# Nanobody design against an Aquimarina HicA family toxin

The target is a type II toxin-antitoxin system HicA family toxin from Aquimarina sp. MAR_2010_214.

Target sequence: MKQEGIYSVAQLAAYLKSEAYHLTYRQGSNDAYYNPRNRQYIFIPIFHERLLSKEEIIELFTESKATDLPPELEYHRFTLYLHAR

Starting nanobody, numbered sequentially along the chain: QVQLQESGGGLVQAGGSLRLSCTVSGRTDITVAMGWFRQAAGKGREFVAAMGLRSGRTYHTDSVKGRFTISKDSAKNTMYLQMNSLKPEDTAVYYCAHALIFLPSDISGNFGNWGQGTQVTVSS

Here is the predicted structure of the unmutated complex.
């Protein structure tokens, strides 16, 4: 059973890849993911075992210019992706 | 690349006020947060305040809560730190910093780039 509201950076990276994002480069302690379909970037931490709360994932979506979806909806899509696997 | 320029430091009496400015230039399209750090002589750099640029959410270290206010002027790519009720313990070099991610659980850890610094000296 997956722990609700706490997910790893690795899980977030997998979701981004499923949404057409590609890891392109590293800057500092962050990896840049680029989506050629919408030409947007989102940065996530490089340490894949790092755990992120629901609020932190929503904050990443909120501060990113990478998506036109409301951050809460993007979070919902992320959790659906993980639970359907 | 992102360039950061702090200004507004100086000498002030205890109880006084200063406003620091940080002007951001270069590649600002990927910056998601801005913050202030300070370093007193002989000590490590410490977190002071930070702000998410899209959310407007702010965070302040406990010792400055109620006295310092972080803000921004998006039209000028400028961030401010309004410092009121200054104490001698606030004496430090103040650094502006930017971040590509903004995670509430480790706010100070989001920042790795900062400017040259501006000296703030608070006398009794």
């Amino acid at each position: 059973m997956k722990q609700e509201g706490i997910y790893s950076v690795a899980q977030l990276a997998a979701y981004l890849k499923s949404e057409a994002y590609h890891l392109t480069y590293r800057q500092g302690s962050n990896d840049a993911y680029y989506n050629p379909r919408n030409r947007q970037y989102i940065f996530i931490p490089i340490f894949h075992e790092r755990l992120l709360s629901k609020e932190e994932i929503i904050e990443l979506f909120t501060e990113s210019k990478a998506t036109d979806l409301p951050p809460e909806l993007e979070y919902h899509r992320f959790t659906l992706y993980l639970h359907a696997r | 690349q992102v360039q950061l320029q702090e200004s507004g430091g100086g000498l002030v009496q205890a109880g006084g006020s200063l406003r620091l400015s940080c002007t951001v230039s270069g590649r600002t399209d990927i910056t998601v947060a801005m913050g202030w750090f300070r370093q007193a002589a002989g000590k490590g750099r410490e977190f002071v305040a930070a702000m998410g640029l899209r959310s407007g959410r702010t965070y302040h270290t406990d010792s400055v809560k109620g006295r310092f206010t972080i803000s921004k002027d998006s039209a000028k790519n400028t961030m401010y730190l309004q410092m009121n009720s200054l104490k001698p313990e606030d004496t430090a070099v103040y650094y502006c910093a930017h971040a590509l991610i903004f995670l509430p659980s480790d706010i100070s850890g989001n920042f790795g780039n900062w400017g040259q610094g501006t000296q703030v000296t608070v006398s009794s």

All complexes here are computer models, and the binding outcomes drawn from them are predictions, not measurements.

## Round 1

Q: What happens when the binder's proline 104, in CDR3, is changed to asparagine?

A: The design ranks better and becomes the incumbent. Pro104 rested against the target's helical Glu56 and Glu59, whereas Asn104 makes a backbone hydrogen bond to Glu59. Proline has no backbone NH to donate, so supplying one plausibly explains the gain, even though the binder's Arg54 loses contact with the target's Lys65.

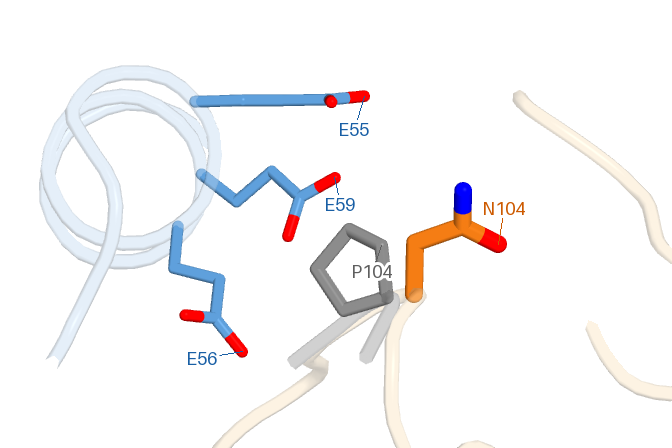
Proline 104 to asparagine beside Glu55, Glu56 and Glu59, with the old side chain gray, the new one orange and target residues blue. Here and below, any dashes link polar atoms that lie close in one sampled model; the text follows the consensus of the predictions, so the two can differ.

## Round 2

Q: How does isoleucine 101 to valine, in the binder's CDR3, fare?

A: It is predicted to impair binding, so Ile101 stays. Isoleucine touches the target's Asn30, Phe43, Pro45 and Leu60. Valine keeps Asn30 and Phe43 and picks up Ile44, but no longer reaches Pro45 or Leu60. In this setting, the shorter side chain seems to fill the largely hydrophobic patch less well.

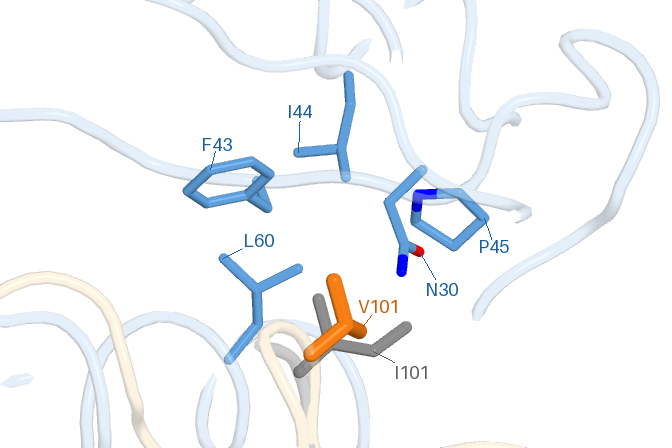
Isoleucine 101 to valine, with the target's Asn30, Phe43, Ile44, Pro45 and Leu60.

## Round 3

Q: What about valine 32 to tyrosine in the binder's CDR1?

A: The variant ranks far worse and is dropped. Val32 lies against the target's Glu63, but with tyrosine the binder cannot be placed reliably. A rigid ring may be hard to fit here, though there are no trustworthy contacts to confirm it.

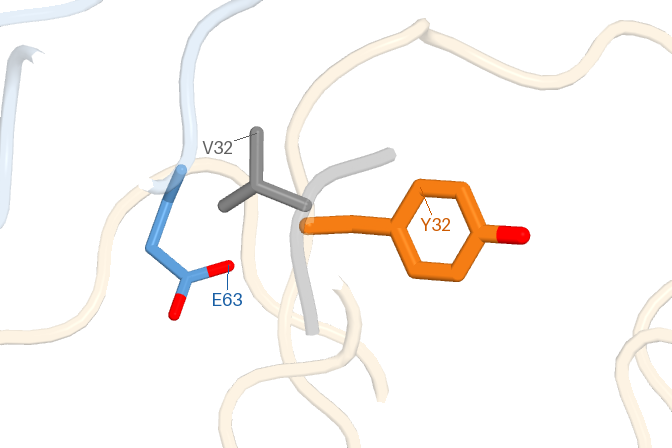
Valine 32 to tyrosine, beside the target's Glu63.

## Round 4

Q: What does phenylalanine 102 to tryptophan do in the binder's CDR3?

A: Predicted binding is about the same, and the incumbent stands. Either aromatic side chain leans on the target's Glu63, and the binder's Ile101 gains contact with the target's Ile44. The larger ring apparently fits without adding much.

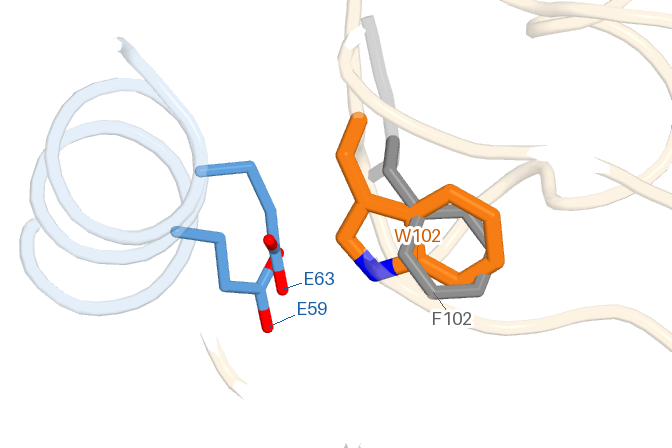
Phenylalanine 102 to tryptophan, near the target's Glu59 and Glu63.

## Round 5

Q: What follows from glycine 52 to phenylalanine, arginine 54 to phenylalanine and serine 55 to aspartate, all in the binder's CDR2?

A: This is expected to be a much weaker binder and is discarded. In the incumbent, Gly52 grazes the target's Glu63, Ser55 hydrogen bonds to it through side chain and backbone, and Arg54 bonds to both Glu63 and the Ser64 backbone. The variant has no dependable binding geometry. Added bulk and an acid near Glu63 are plausible causes, but cannot be separated.

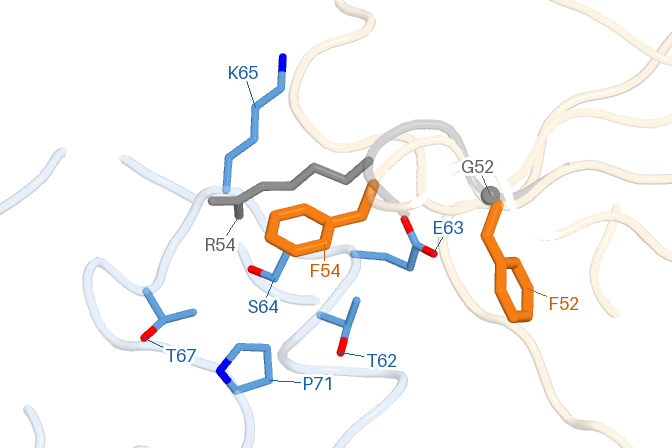
Arginine 54 to phenylalanine and glycine 52 to phenylalanine, laid onto the earlier pose near the target's Thr62, Glu63, Ser64 and Lys65.

## Round 6

Q: How does the binder respond to valine 32 to isoleucine in CDR1?

A: It ranks far worse, and Val32 is retained. Where valine met the target's Glu63, isoleucine leaves the whole placement uncertain. The contacts do not explain so large an effect from one added carbon, although branched bulk may fit poorly here.

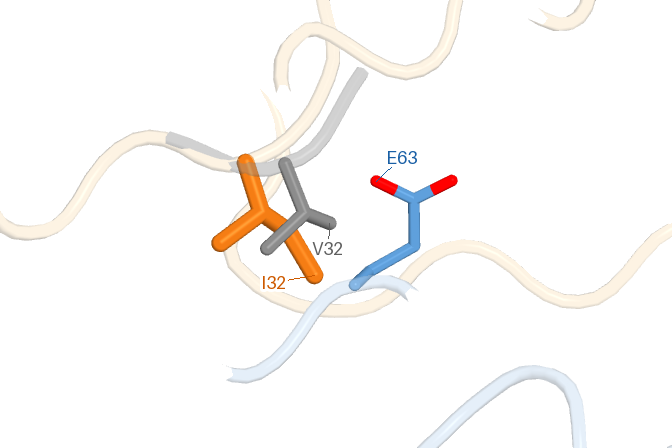
Valine 32 to isoleucine, beside the target's Glu63.

## Round 7

Q: What is the effect of aspartate 106 to asparagine in the binder's CDR3?

A: The ranking hardly moves, so the change is not kept. Neither residue touches the target consistently, which is probably why removing this charge matters little.

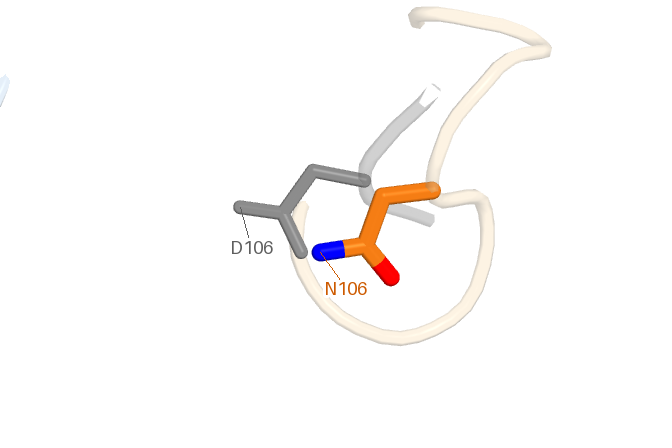
Aspartate 106 to asparagine, with no target residue close enough to draw.

## Round 8

Q: And asparagine 104 to aspartate, in the same binder loop?

A: This is predicted to impair binding severely, and Asn104 stays. Asparagine made a backbone hydrogen bond to the target's Glu59, while the aspartate variant finds no reliable position. The two are nearly identical in shape, so the likely problem is a negative charge facing the target's Glu55, Glu56 and Glu59.

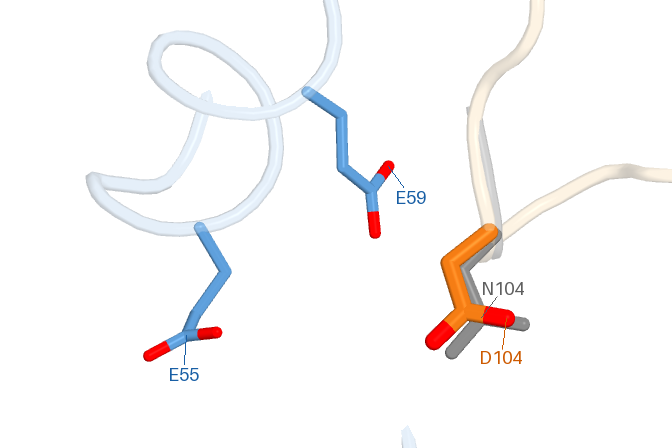
Asparagine 104 to aspartate, near the target's Glu55 and Glu59.

## Round 9

Q: What happens with valine 32 to lysine in the binder's CDR1, plus isoleucine 101 to leucine and asparagine 104 to histidine in CDR3?

A: The design ranks about level with the incumbent, which remains. Lys32 touches the target's Glu63 and Ser64, suggesting that a flexible, positive chain can fit where tyrosine and isoleucine did not. Leu101 keeps isoleucine's contacts and adds the target's Ile44. His104 keeps the backbone bond to the target's Glu59 and adds a side-chain bond, and the binder's Tyr59 also bonds to that glutamate.

Losses may offset these gains. The binder's Arg54 leaves the target's Ser64 for the like-charged Lys65, and its Leu103 loses the target's Leu60.

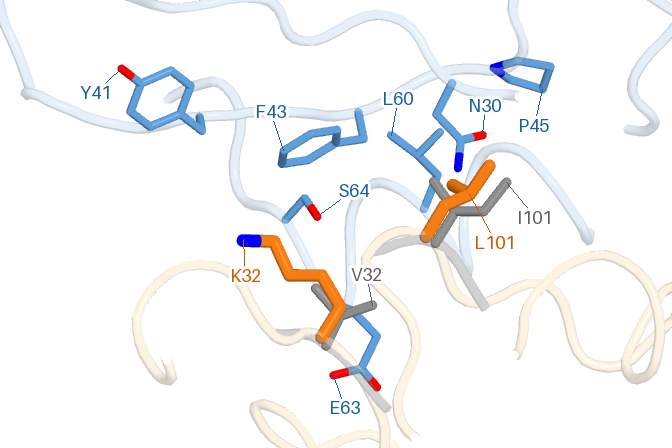
Isoleucine 101 to leucine and valine 32 to lysine, with target residues including Asn30, Phe43, Pro45, Leu60, Glu63 and Ser64.

## Round 10

Q: What does arginine 54 to tyrosine do on its own in the binder's CDR2?

A: A much weaker binder is expected, so Arg54 stays. Arginine lies along the target's Glu63 and Ser64 and hydrogen bonds to both, whereas tyrosine yields no trustworthy complex. A long, flexible, positive donor seems to suit this acidic helix end better than a ring.

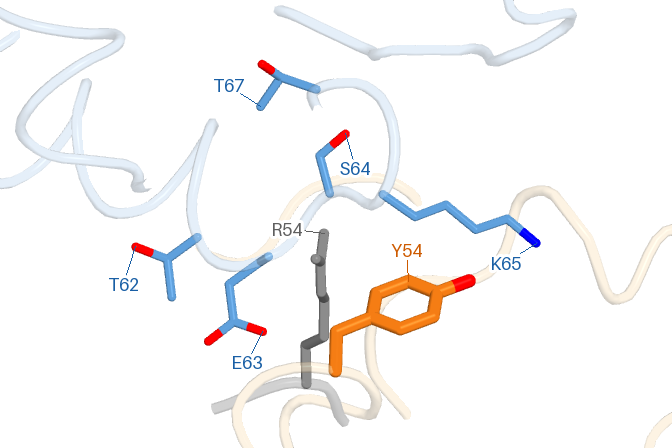
Arginine 54 to tyrosine, near the target's Thr62, Glu63, Ser64, Lys65 and Thr67.

## Round 11

Q: How does leucine 103 to tryptophan fare in the binder's CDR3?

A: It ranks far worse and is set aside. Leu103 nestles against Glu56 and Leu60 on the target's helix. With tryptophan the model cannot settle on a placement, perhaps because this site needs leucine's particular shape.

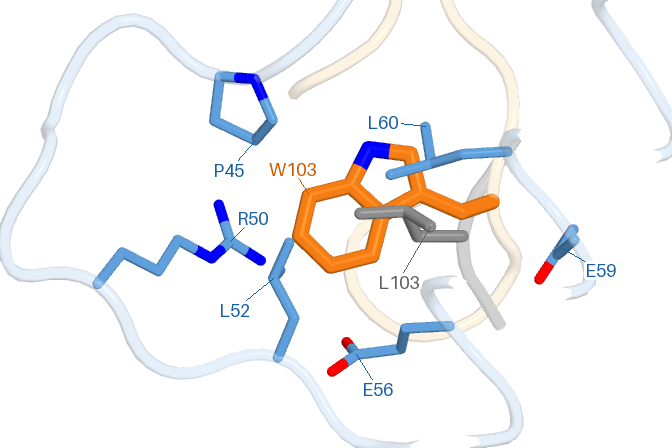
Leucine 103 to tryptophan, with the target's Pro45, Arg50, Leu52, Glu56, Glu59 and Leu60.

## Round 12

Q: What comes of threonine 28 to tyrosine in the binder's CDR1, glycine 52 to aspartate in CDR2 and leucine 103 to valine in CDR3?

A: Together they are predicted to impair binding greatly, and none is kept. Thr28 and Gly52 only brushed the target's Lys65 and Glu63, respectively, while Leu103 sat against its Glu56 and Leu60. The new arrangement is too uncertain to read. Aspartate could repel Glu63 and valine could fall short of Leu60, but no change can be blamed individually.

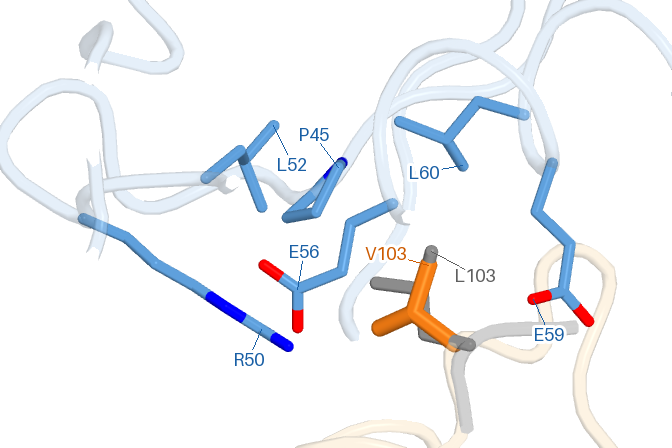
Leucine 103 to valine, with the target's Pro45, Arg50, Leu52, Glu56, Glu59 and Leu60.

## Round 13

Q: What about arginine 54 to leucine and serine 55 to glutamate in the binder's CDR2, with leucine 100 to isoleucine in CDR3?

A: The variant ranks far worse, leaving the incumbent in place. Arg54 and Ser55 bonded to the target's Glu63, and Leu100 rested on its Gln27 and Phe43. No credible complex emerges after the changes. As in round 5, CDR2 loses a positive charge and gains an acid near Glu63, a plausible but unisolated cause.

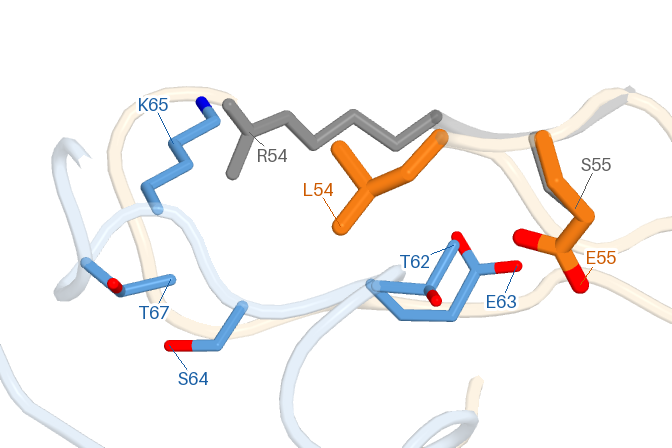
Arginine 54 to leucine and serine 55 to glutamate, laid onto the earlier pose near the target's Thr62, Glu63, Ser64 and Lys65.

## Round 14

Q: What does glycine 112 to glutamine do, late in the binder's CDR3?

A: It is predicted to improve binding and is carried forward. Gly112 had no consistent contact, whereas Gln112 hydrogen bonds to the target's Ser29. The long, neutral amide appears to extend the interface at its edge.

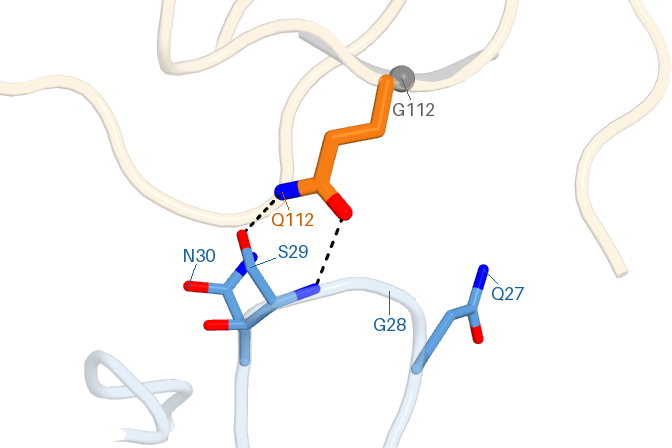
Glycine 112 to glutamine, near the target's Gln27, Gly28, Ser29 and Asn30.

## Round 15

Q: How does the binder fare with methionine 34 to leucine in CDR1, plus leucine 100 to valine and asparagine 104 to arginine in CDR3?

A: It is expected to be a stronger binder and becomes the incumbent. Position 34 makes no lasting target contact either way. Val100 keeps the target's Phe43 but trades Gln27 for Asn30. Arg104 retains the backbone bond to the target's Glu59, forms a salt bridge where asparagine had a side-chain hydrogen bond, and also reaches Glu56.

Elsewhere, the binder's Leu53 gains a backbone bond to the target's Glu63, Ile101 shifts from the target's Phe43 to Ile44, and Leu103 from its Leu60 to Pro45. Charge pairing is an appealing explanation, but the credit belongs to the set.

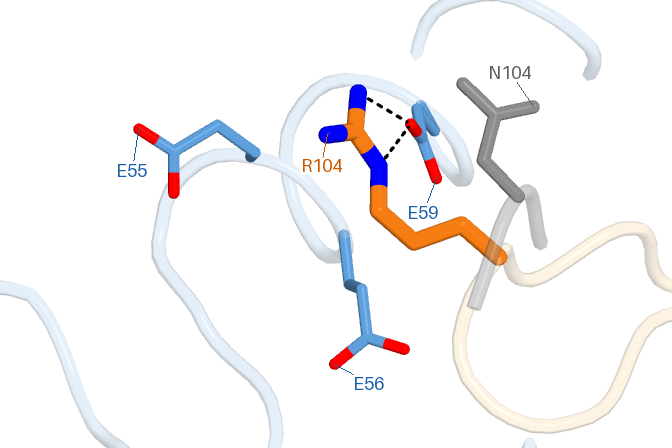
Asparagine 104 to arginine, beside the target's Glu55, Glu56 and Glu59.

## Round 16

Q: What follows from valine 100 to leucine, isoleucine 101 to valine and arginine 104 to serine in the binder's CDR3?

A: Predicted binding is essentially unchanged, and the incumbent holds. Leu100 returns from the target's Asn30 to Gln27, and Val101 exchanges the target's Pro45 for Phe43. Ser104 gives up the salt bridge but hydrogen bonds to the target's Glu59 through backbone and side chain, so a neutral donor seems workable. The binder's Leu53 and Ser105 lose their bonds to the target's Glu63 and Arg50, respectively.

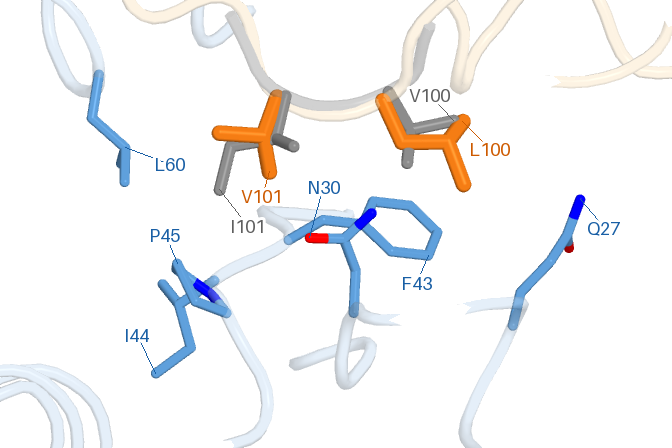
Isoleucine 101 to valine and valine 100 to leucine, with the target's Gln27, Asn30, Phe43, Ile44, Pro45 and Leu60.

## Round 17

Q: What happens with isoleucine 30 to tyrosine in the binder's CDR1?

A: It ranks worse, so Ile30 stays. Tyrosine keeps isoleucine's contact with the target's Phe43 and adds Tyr41 on the same strand, while the binder's Val100 loses the target's Asn30. The ring may disturb neighboring packing, but the contacts do not clearly explain the decline.

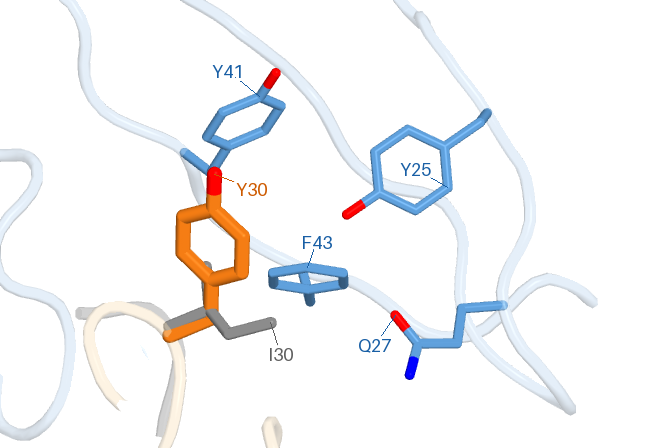
Isoleucine 30 to tyrosine, with the target's Tyr25, Gln27, Tyr41 and Phe43.

## Round 18

Q: What is the result of valine 100 to leucine, arginine 104 to proline and serine 108 to glutamate in the binder's CDR3?

A: The combination is expected to be a weaker binder and is not adopted. Leu100 again swaps the target's Asn30 for Gln27, and position 108 stays clear of the target. Pro104 still touches the target's Glu59 but loses both the backbone bond and the salt bridge, while the binder's Ser105 loses its bond to the target's Arg50. Round 1 makes proline the likeliest cause, though it is not isolated here.

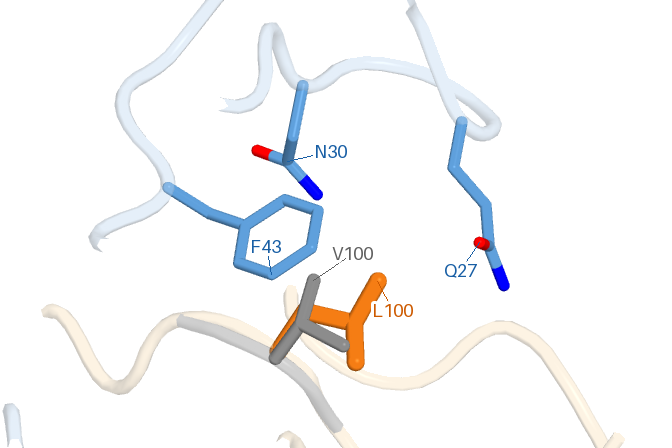
Valine 100 to leucine, with the target's Gln27, Asn30 and Phe43.

## Round 19

Q: What do valine 100 to leucine, isoleucine 101 to valine and asparagine 110 to glutamine do in the binder's CDR3?

A: They are predicted to improve binding, and all are carried forward. Leu100 meets the target's Gln27 and Phe43. Val101 keeps the target's Asn30, Ile44 and Pro45 and adds Phe43, while the binder's Leu103 moves from Pro45 back to the target's Leu60. Position 110 has no stable contact before or after.

Val101 ranked worse alone in round 2, so its value seems to depend on its surroundings. Round 16 shared the changes at 100 and 101 without a gain, which hints that keeping Arg104, adding Gln110, or both may matter.

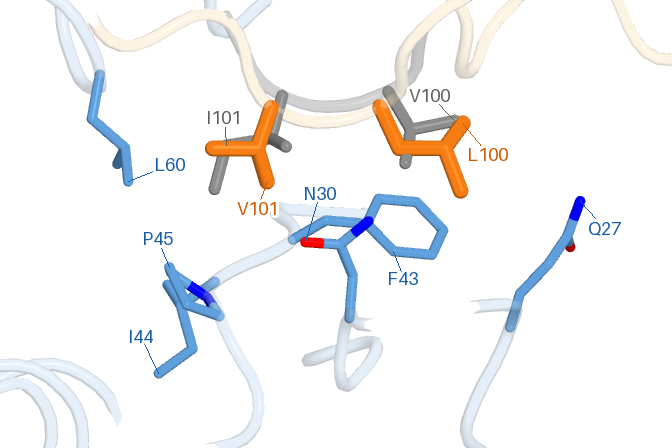
Isoleucine 101 to valine and valine 100 to leucine, with the target's Gln27, Asn30, Phe43, Ile44, Pro45 and Leu60.

## The overall best design

The round 19 design ranks far better than the start, and its interface is modeled with confidence. Its net changes are methionine 34 to leucine, isoleucine 101 to valine, proline 104 to arginine, asparagine 110 to glutamine and glycine 112 to glutamine.

Final sequence: QVQLQESGGGLVQAGGSLRLSCTVSGRTDITVALGWFRQAAGKGREFVAAMGLRSGRTYHTDSVKGRFTISKDSAKNTMYLQMNSLKPEDTAVYYCAHALVFLRSDISGQFQNWGQGTQVTVSS

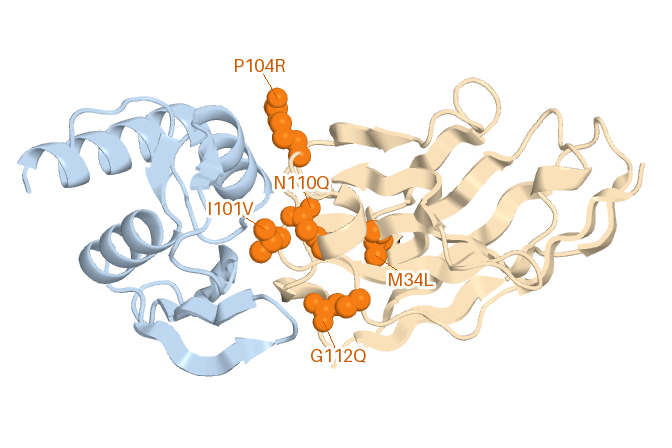
The whole final complex, with the target pale blue, the binder pale orange and side chains that differ from the start as orange spheres.

## What this target wants from a binder

The predictions favor hydrogen bond donors and positive charge along the target's acidic helix. Binder position 104 does best with a free backbone NH and a neutral polar or positive side chain facing Glu59. In the final model, the binder's Arg54 and Ser55 hold the target's Glu63, Arg57 forms salt bridges with Glu59 and Glu63, and Ser105 bonds to Glu56 and Arg50.

Beside this polar network, the predictions favor medium-sized aliphatic side chains. The binder's Ile30, Leu100 and Val101 gather around the target's Phe43, Leu103 meets its Leu60, and Val32 sits against its Glu63. At the edge, glutamine at binder position 112 is favored, apparently because it can reach the target's Ser29.

The predictions argue against aspartate or proline at binder position 104, tyrosine at 30, 32 or 54, isoleucine at 32 and tryptophan at 103. Acids at 52 or 55 also look risky, although they appear only alongside other changes.